Scientist: The target is an SCP2 domain-containing protein from Gammaproteobacteria. Its site is a largely hydrophobic patch of helices and loops with some polar and charged residues, and our binder is a 67-residue minibinder with two helices.

Target sequence: MDITLLLNTWQEALKDRFRSGFLPIEDTIFQFQFEAQAEAPLFLTANQQAFALFPGTHQVPTLTLFVSDHATALRLLTGEEDGMTAFMAGSYRADGNIILSQLLLYVFQQPALLQTQEVID

Starting binder: SEEERERLRRLFRLSVSFARSYAEVAELYFGELPPSPEEAAEIARFLAEMARRFAEWVLRVVRELAQ

This is the structural model for those sequences.
């Protein structure tokens, strides 16, 4: 898939899911690297205002997620695949703060329990 | 067995990484500039849920290794 089309696909999937209220004011930089296949790396920046997607590898990412392919990474971000379960099973690796990696997934797709609590409260 | 030893090494590595990561996130949100009460409650619930899920995983691994 062309990298521009891929990033547009991710943007469309994530734009209505972004919940930035408890992210730090400064950018958090989430690097995605993909297994030995020739799937191009990309990174996501997020702060209290917005997120943005970029092709390539950032020089100083806050953390790096090593995932099998682009589709799997998007399923983790949208919550189609549960991030904590997948991480504990060893389905992907994180270099850096593993709790911060789960927070990234949380800001795009809350666990059903936390979403229910927010509705009730 | 070698499989059991590798599971134990992974359990240790993840436990250390989890504890360090938890402390770092907690310090980020509560050590420098306290968030609003609503944000603080949401972050605290998030951290508690991560800790709960990690503890359940640890107990499952320990039970499996003991068998």

What kind of evidence do we have?

Colleague: The structures are computed, and each outcome is a prediction from the modelled interface rather than a measurement. Every trial is compared with the baseline, the best design up to that point.

Scientist: What happens with the binder replacements F18->L, L28->V and E39->I?

Colleague: F18 rests against target I98 and I99, L28 meets target P24, and E39 grazes target G21. Predicted affinity decreases sharply, and no reliable bound arrangement emerges. Shrinking two hydrophobic side chains may leave gaps, though the three effects cannot be separated.

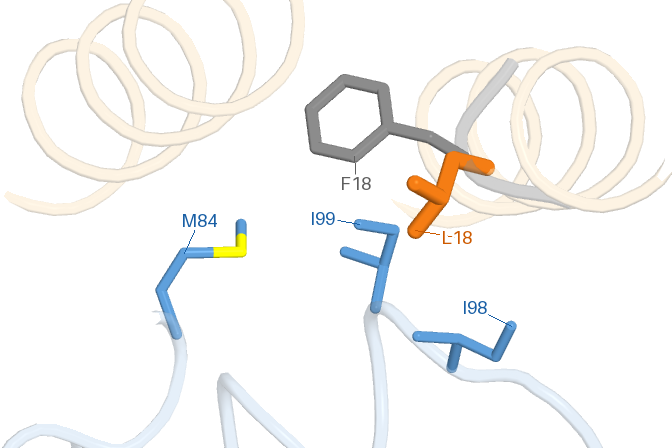
F18->L beside target M84, I98 and I99, with the old side chain gray, the new one orange and target residues blue. Only one of the repeated predictions is pictured each time, with dashes for its possible hydrogen bonds; the text counts only contacts that most of the models share.

Scientist: What about S21->L alone?

Colleague: S21 nestles against target N97 and I99, with hydrogen bonds to N97 and the backbone of I98. The design is predicted to bind far worse and cannot be placed confidently on the target. Leucine is probably too bulky and nonpolar for this hydrogen-bonding spot.

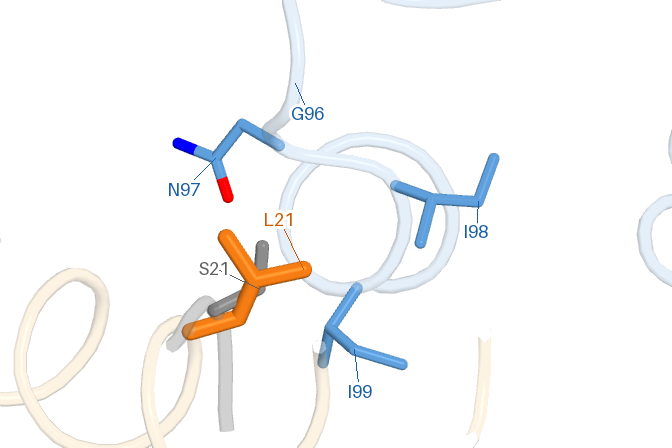
S21->L with target G96, N97, I98 and I99.

Scientist: How does S17->Q fare?

Colleague: S17 only brushes target I98. Predicted affinity increases, so Q17 enters the baseline. Glutamine lies against I98 and hydrogen-bonds to the target's G96 backbone, apparently spanning a gap that serine cannot.

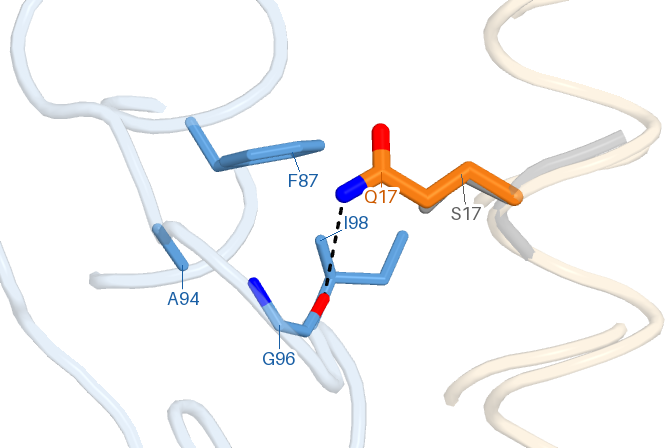
S17->Q near target F87, A94, G96 and I98.

Scientist: And E24->Q, R45->K, L47->D and R53->N together?

Colleague: E24 hydrogen-bonds to target N97, R45 has no lasting contact, and L47 skims target I99. R53 forms a salt bridge with target D82, touches M84 and hydrogen-bonds to T85. The set is predicted to be very damaging, leaving no dependable complex. Losing the salt bridge and putting a charge near hydrophobic I99 are both plausible causes.

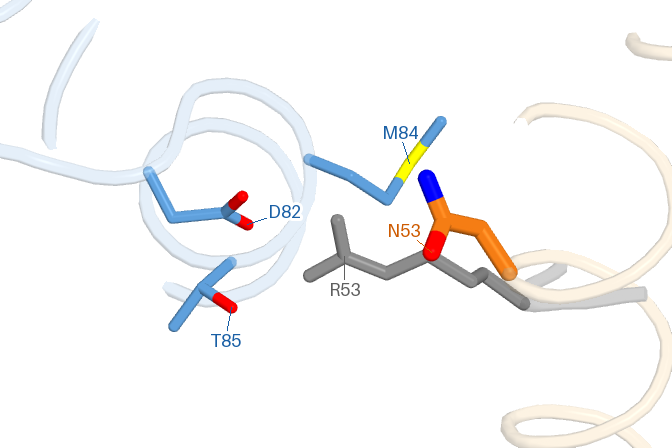
R53->N with target D82, M84 and T85.

Scientist: What comes of F18->K, Y29->L and E39->L?

Colleague: In this baseline F18 contacts target M84, I98 and I99. Y29 touches target L103 and hydrogen-bonds to the backbone of target F22, a residue E39 just reaches. Predicted affinity decreases greatly, and the binder's placement becomes uncertain. Lysine may be costly to bury among hydrophobic residues, and leucine lacks tyrosine's hydrogen-bonding group.

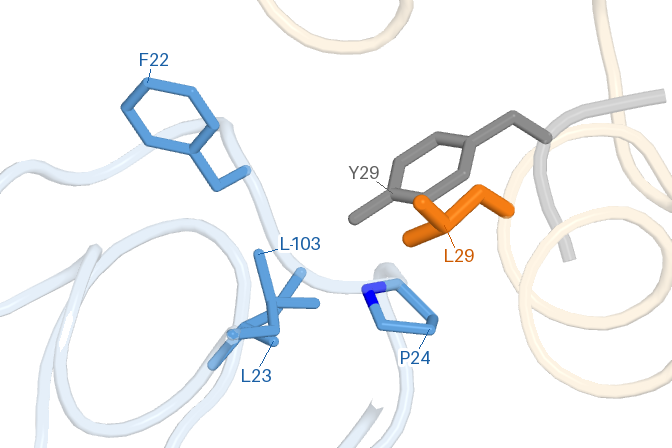
Y29->L beside target F22, L23, P24 and L103.

Scientist: How about R10->Y, F18->A and L28->W?

Colleague: R10 hydrogen-bonds to the target's M88 backbone, F18 covers target M84, I98 and I99, and L28 leans on target P24. This design is predicted to bind much worse. There is no trustworthy complex to inspect, but removing the F18 ring could hollow out the interface, and the other replacements may contribute.

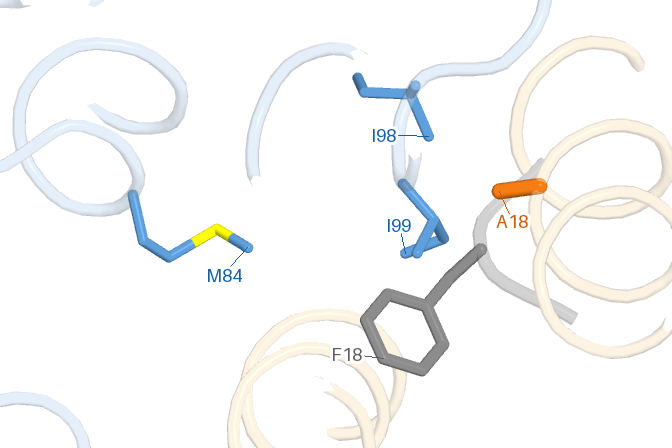
F18->A with target M84, I98 and I99.

Scientist: What do L28->Y, P35->L and I43->L do?

Colleague: L28 sits on target P24, P35 in the binder's loop has no steady partner, and I43 contacts target F22. The combination is predicted to be advantageous, and all three are carried forward. Y28 stays on P24, L35 makes no stable contact, and L43 only grazes F22. Binder M50 gains contact with target M84 as binder F54 loses it. An aromatic ring may suit proline, but the contacts do not clearly explain the gain.

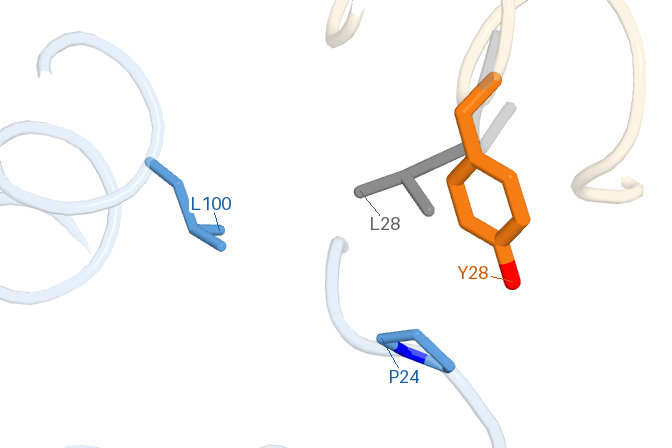
L28->Y near target P24 and L100.

Scientist: And F46->V by itself?

Colleague: F46, on the second helix, spans target Q102, L103 and Y106. The replacement is predicted to be tolerated, with essentially no change, so the baseline keeps F46. Valine retains only Y106, and binder Y29 loses its hydrogen bond and its L103 contact. Binder L43 now reaches L103 and binder L33 reaches target P24, which may compensate.

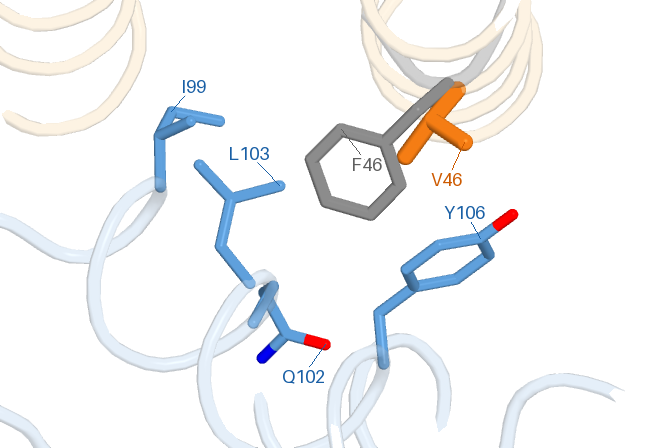
F46->V with target I99, Q102, L103 and Y106.

Scientist: What follows from L8->A, Y29->H and M50->L?

Colleague: L8 has no regular target contact. Y29 touches target F22 and L103 and hydrogen-bonds to the F22 backbone, while M50 lies against target M84, I99 and Q102. The design is predicted to bind better and becomes the baseline. H29 keeps the hydrogen bond and L103, L50 keeps methionine's partners, and A8 remains uninvolved. Binder Y22 and L33 pick up target I99 and I25 respectively, and binder F54 shifts from target M88 to F87. The gain may reflect a better overall fit.

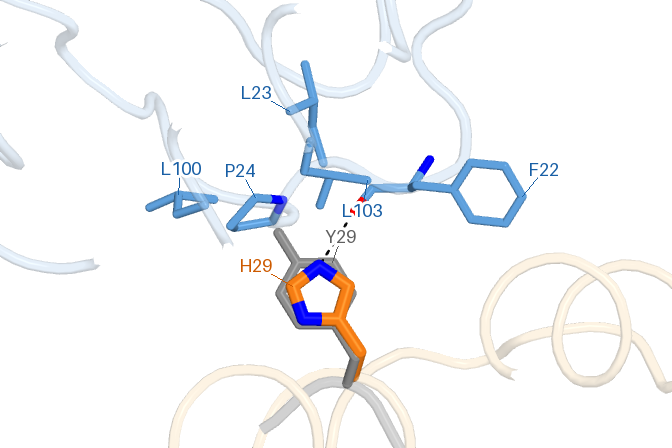
Y29->H among target F22, L23, P24, L100 and L103.

Scientist: How do Y28->M, E42->K and F46->W compare?

Colleague: Y28 covers target P24, and F46 meets target Q102, L103 and Y106. E42 forms a salt bridge with target R19, rests on F22 and Y106, and hydrogen-bonds to Y106. There is a large decrease in predicted affinity. M28 and W46 preserve the old contacts, with W46 adding target I99, but K42 scarcely reaches F22 and Y106. Reversing the charge that pairs with R19 seems the likeliest cause, though it is not isolated.

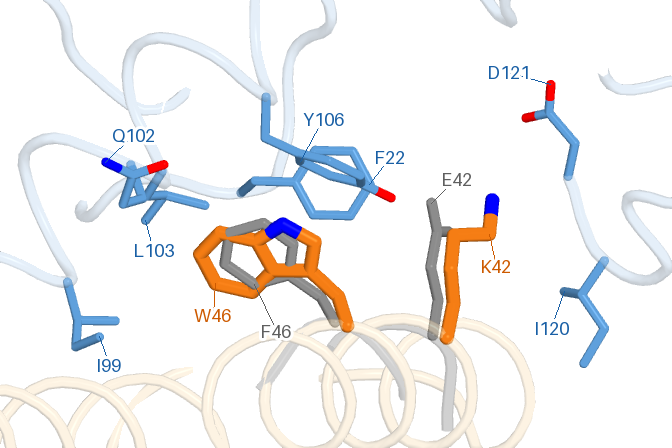
F46->W and E42->K with target residues including F22, I99, Q102, L103 and Y106.

Scientist: What about E42->D, R53->W and W57->Y?

Colleague: E42 and R53 hold the salt bridges to target R19 and D82, and W57 lies on target M88. Together the replacements are predicted to be highly damaging. D42 and Y57 keep their predecessors' contacts. W53 touches target M84, T85 and M88 but gives up the salt bridge and the T85 hydrogen bond, and binder R10 loses its bonds to the target backbone. Added hydrophobic contact apparently cannot repay these polar losses.

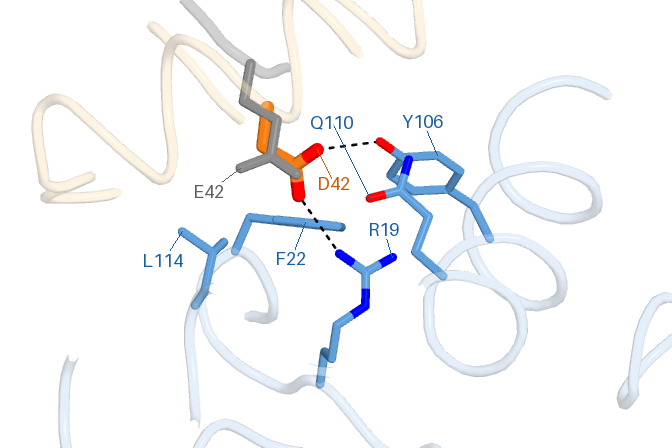
E42->D beside target R19, F22, Y106, Q110 and L114.

Scientist: And L11->A, S21->D, F30->L and E39->I?

Colleague: L11 and F30 make no sustained target contact, S21 fits against target N97, I98 and I99, and E39 now rests on target F22. Predicted affinity increases, and all four join the baseline. D21 keeps serine's contacts and hydrogen bonds, I39 stays on F22, and A11 and L30 remain out of contact. Binder L43 gains target L103, although binder H29 loses its hydrogen bond and Q17 loses one to target A94. Aspartate, unlike leucine, may fit position 21 because it is polar, and isoleucine may suit the F22 ring, but neither can be credited alone.

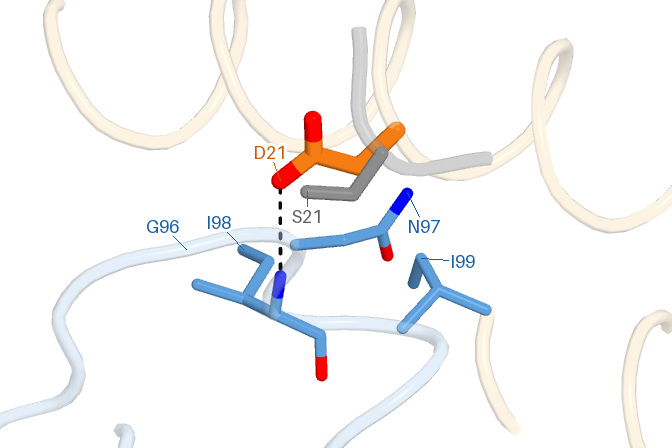
S21->D with target G96, N97, I98 and I99.

Scientist: What happens with L33->R, L50->Q and R53->E?

Colleague: L33 touches target P24 from the loop, L50 contacts target M84, I99 and Q102, and R53 pairs with target D82. The result is predicted to bind far worse. R33 hydrogen-bonds to the backbone of target G21, F22 and L23, but Q50 loses I99 and E53 puts a negative charge beside D82. Repulsion and poorer hydrophobic packing probably outweigh the new bonds.

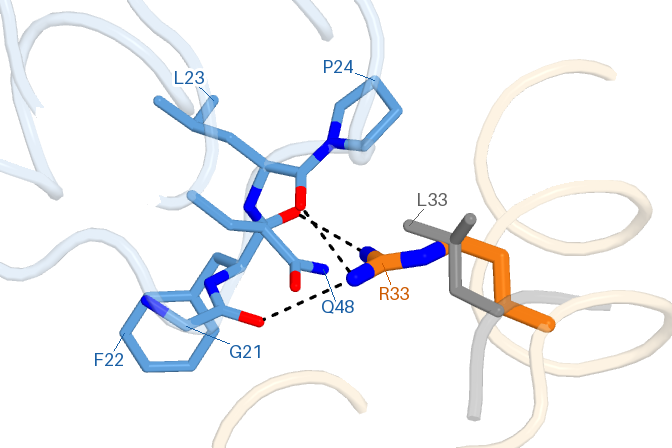
L33->R near target G21, F22, L23, P24 and Q48.

Scientist: How does the trial with H29->L, L33->I and L35->Y go?

Colleague: In the baseline these residues meet target L103, P24 and F22, respectively. Predicted affinity decreases steeply. None of the new side chains holds a steady contact, and binder Q17 loses its bond to target G96. Around the binder's loop, shape seems to matter beyond hydrophobicity alone.

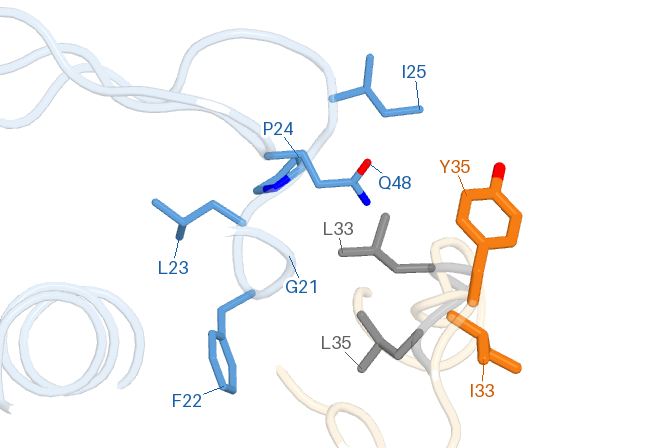
L33->I and L35->Y with target G21, F22, L23, P24, I25 and Q48.

Scientist: What do F18->I, E42->G and L43->F give?

Colleague: F18 contacts target I98 and I99, E42 engages target R19, F22 and Y106, and L43 touches target F22 and L103. The trio is predicted to be severely damaging. F43 keeps both partners, but I18 loses I99, and G42 has no side chain for the salt bridge or hydrogen bond. Either loss could matter, and glycine may also loosen the helix.

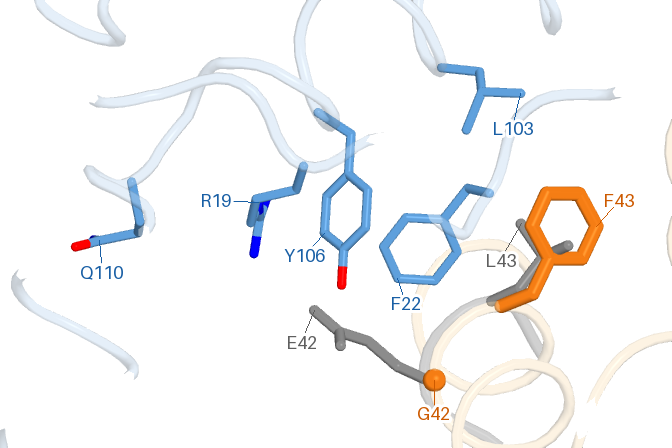
E42->G and L43->F beside target R19, F22, L103, Y106 and Q110.

Scientist: And Q17->R, V25->D and F54->V?

Colleague: Q17 engages target G96 and I98, V25 sits against target I99 and L100, and F54 meets target M84. This design is predicted to bind much worse. R17 keeps glutamine's contacts and adds a bond to the target's A94 backbone. However, D25 loses L100, V54 hardly reaches M84, and binder E24 loses its bond to target N97. A charge on the hydrophobic patch and a smaller residue at 54 are the likelier problems.

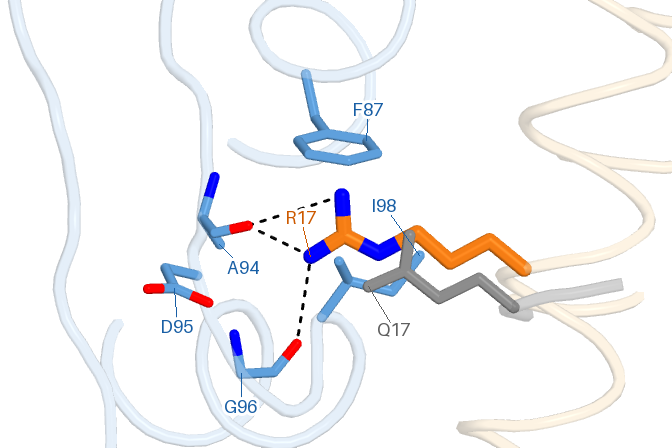
Q17->R with target F87, A94, D95, G96 and I98.

Scientist: Which design is best overall?

Colleague: The one carrying L8->A, L11->A, S17->Q, S21->D, L28->Y, Y29->H, F30->L, P35->L, E39->I, I43->L and M50->L. It is predicted to bind far better than the start, with a confidently modelled interface.

Final binder: SEEERERARRAFRLSVQFARDYAEVAEYHLGELPLSPEIAAELARFLAELARRFAEWVLRVVRELAQ

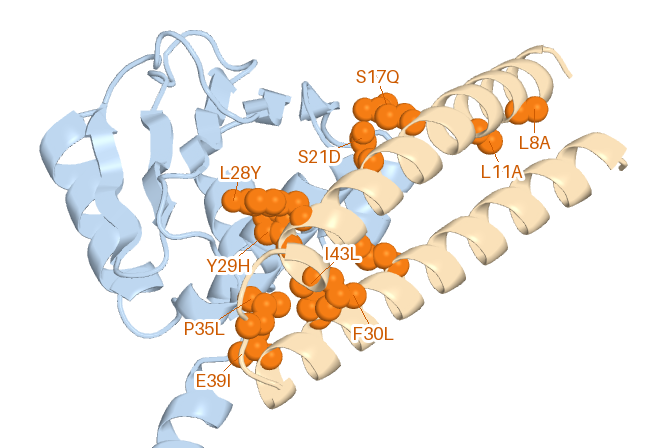
The whole final complex, with the target pale blue, the binder pale orange and side chains that differ from the start as orange spheres.

Scientist: So what does this target want from a binder?

Colleague: The predictions favor a hydrophobic center, with binder F18, V25, L50 and F54 covering target M84, I98, I99 and L100. Beside it, they favor glutamine at binder position 17 to reach the target backbone and a short polar residue at 21. Binder Y28, H29, L33, L35, I39 and L43 fit around target F22, P24 and L103, while binder position 46 accepts phenylalanine or valine. Complementary charges flank this surface: binder E42 for target R19, and binder R53 for target D82.

The clearest thing to avoid is leucine at binder position 21. The other warnings come from combined replacements and are less certain individually: the predictions disfavor removing the ring at 18, leucine at 29, polar or charged side chains in the hydrophobic center, and removing or reversing the charges at 42 and 53.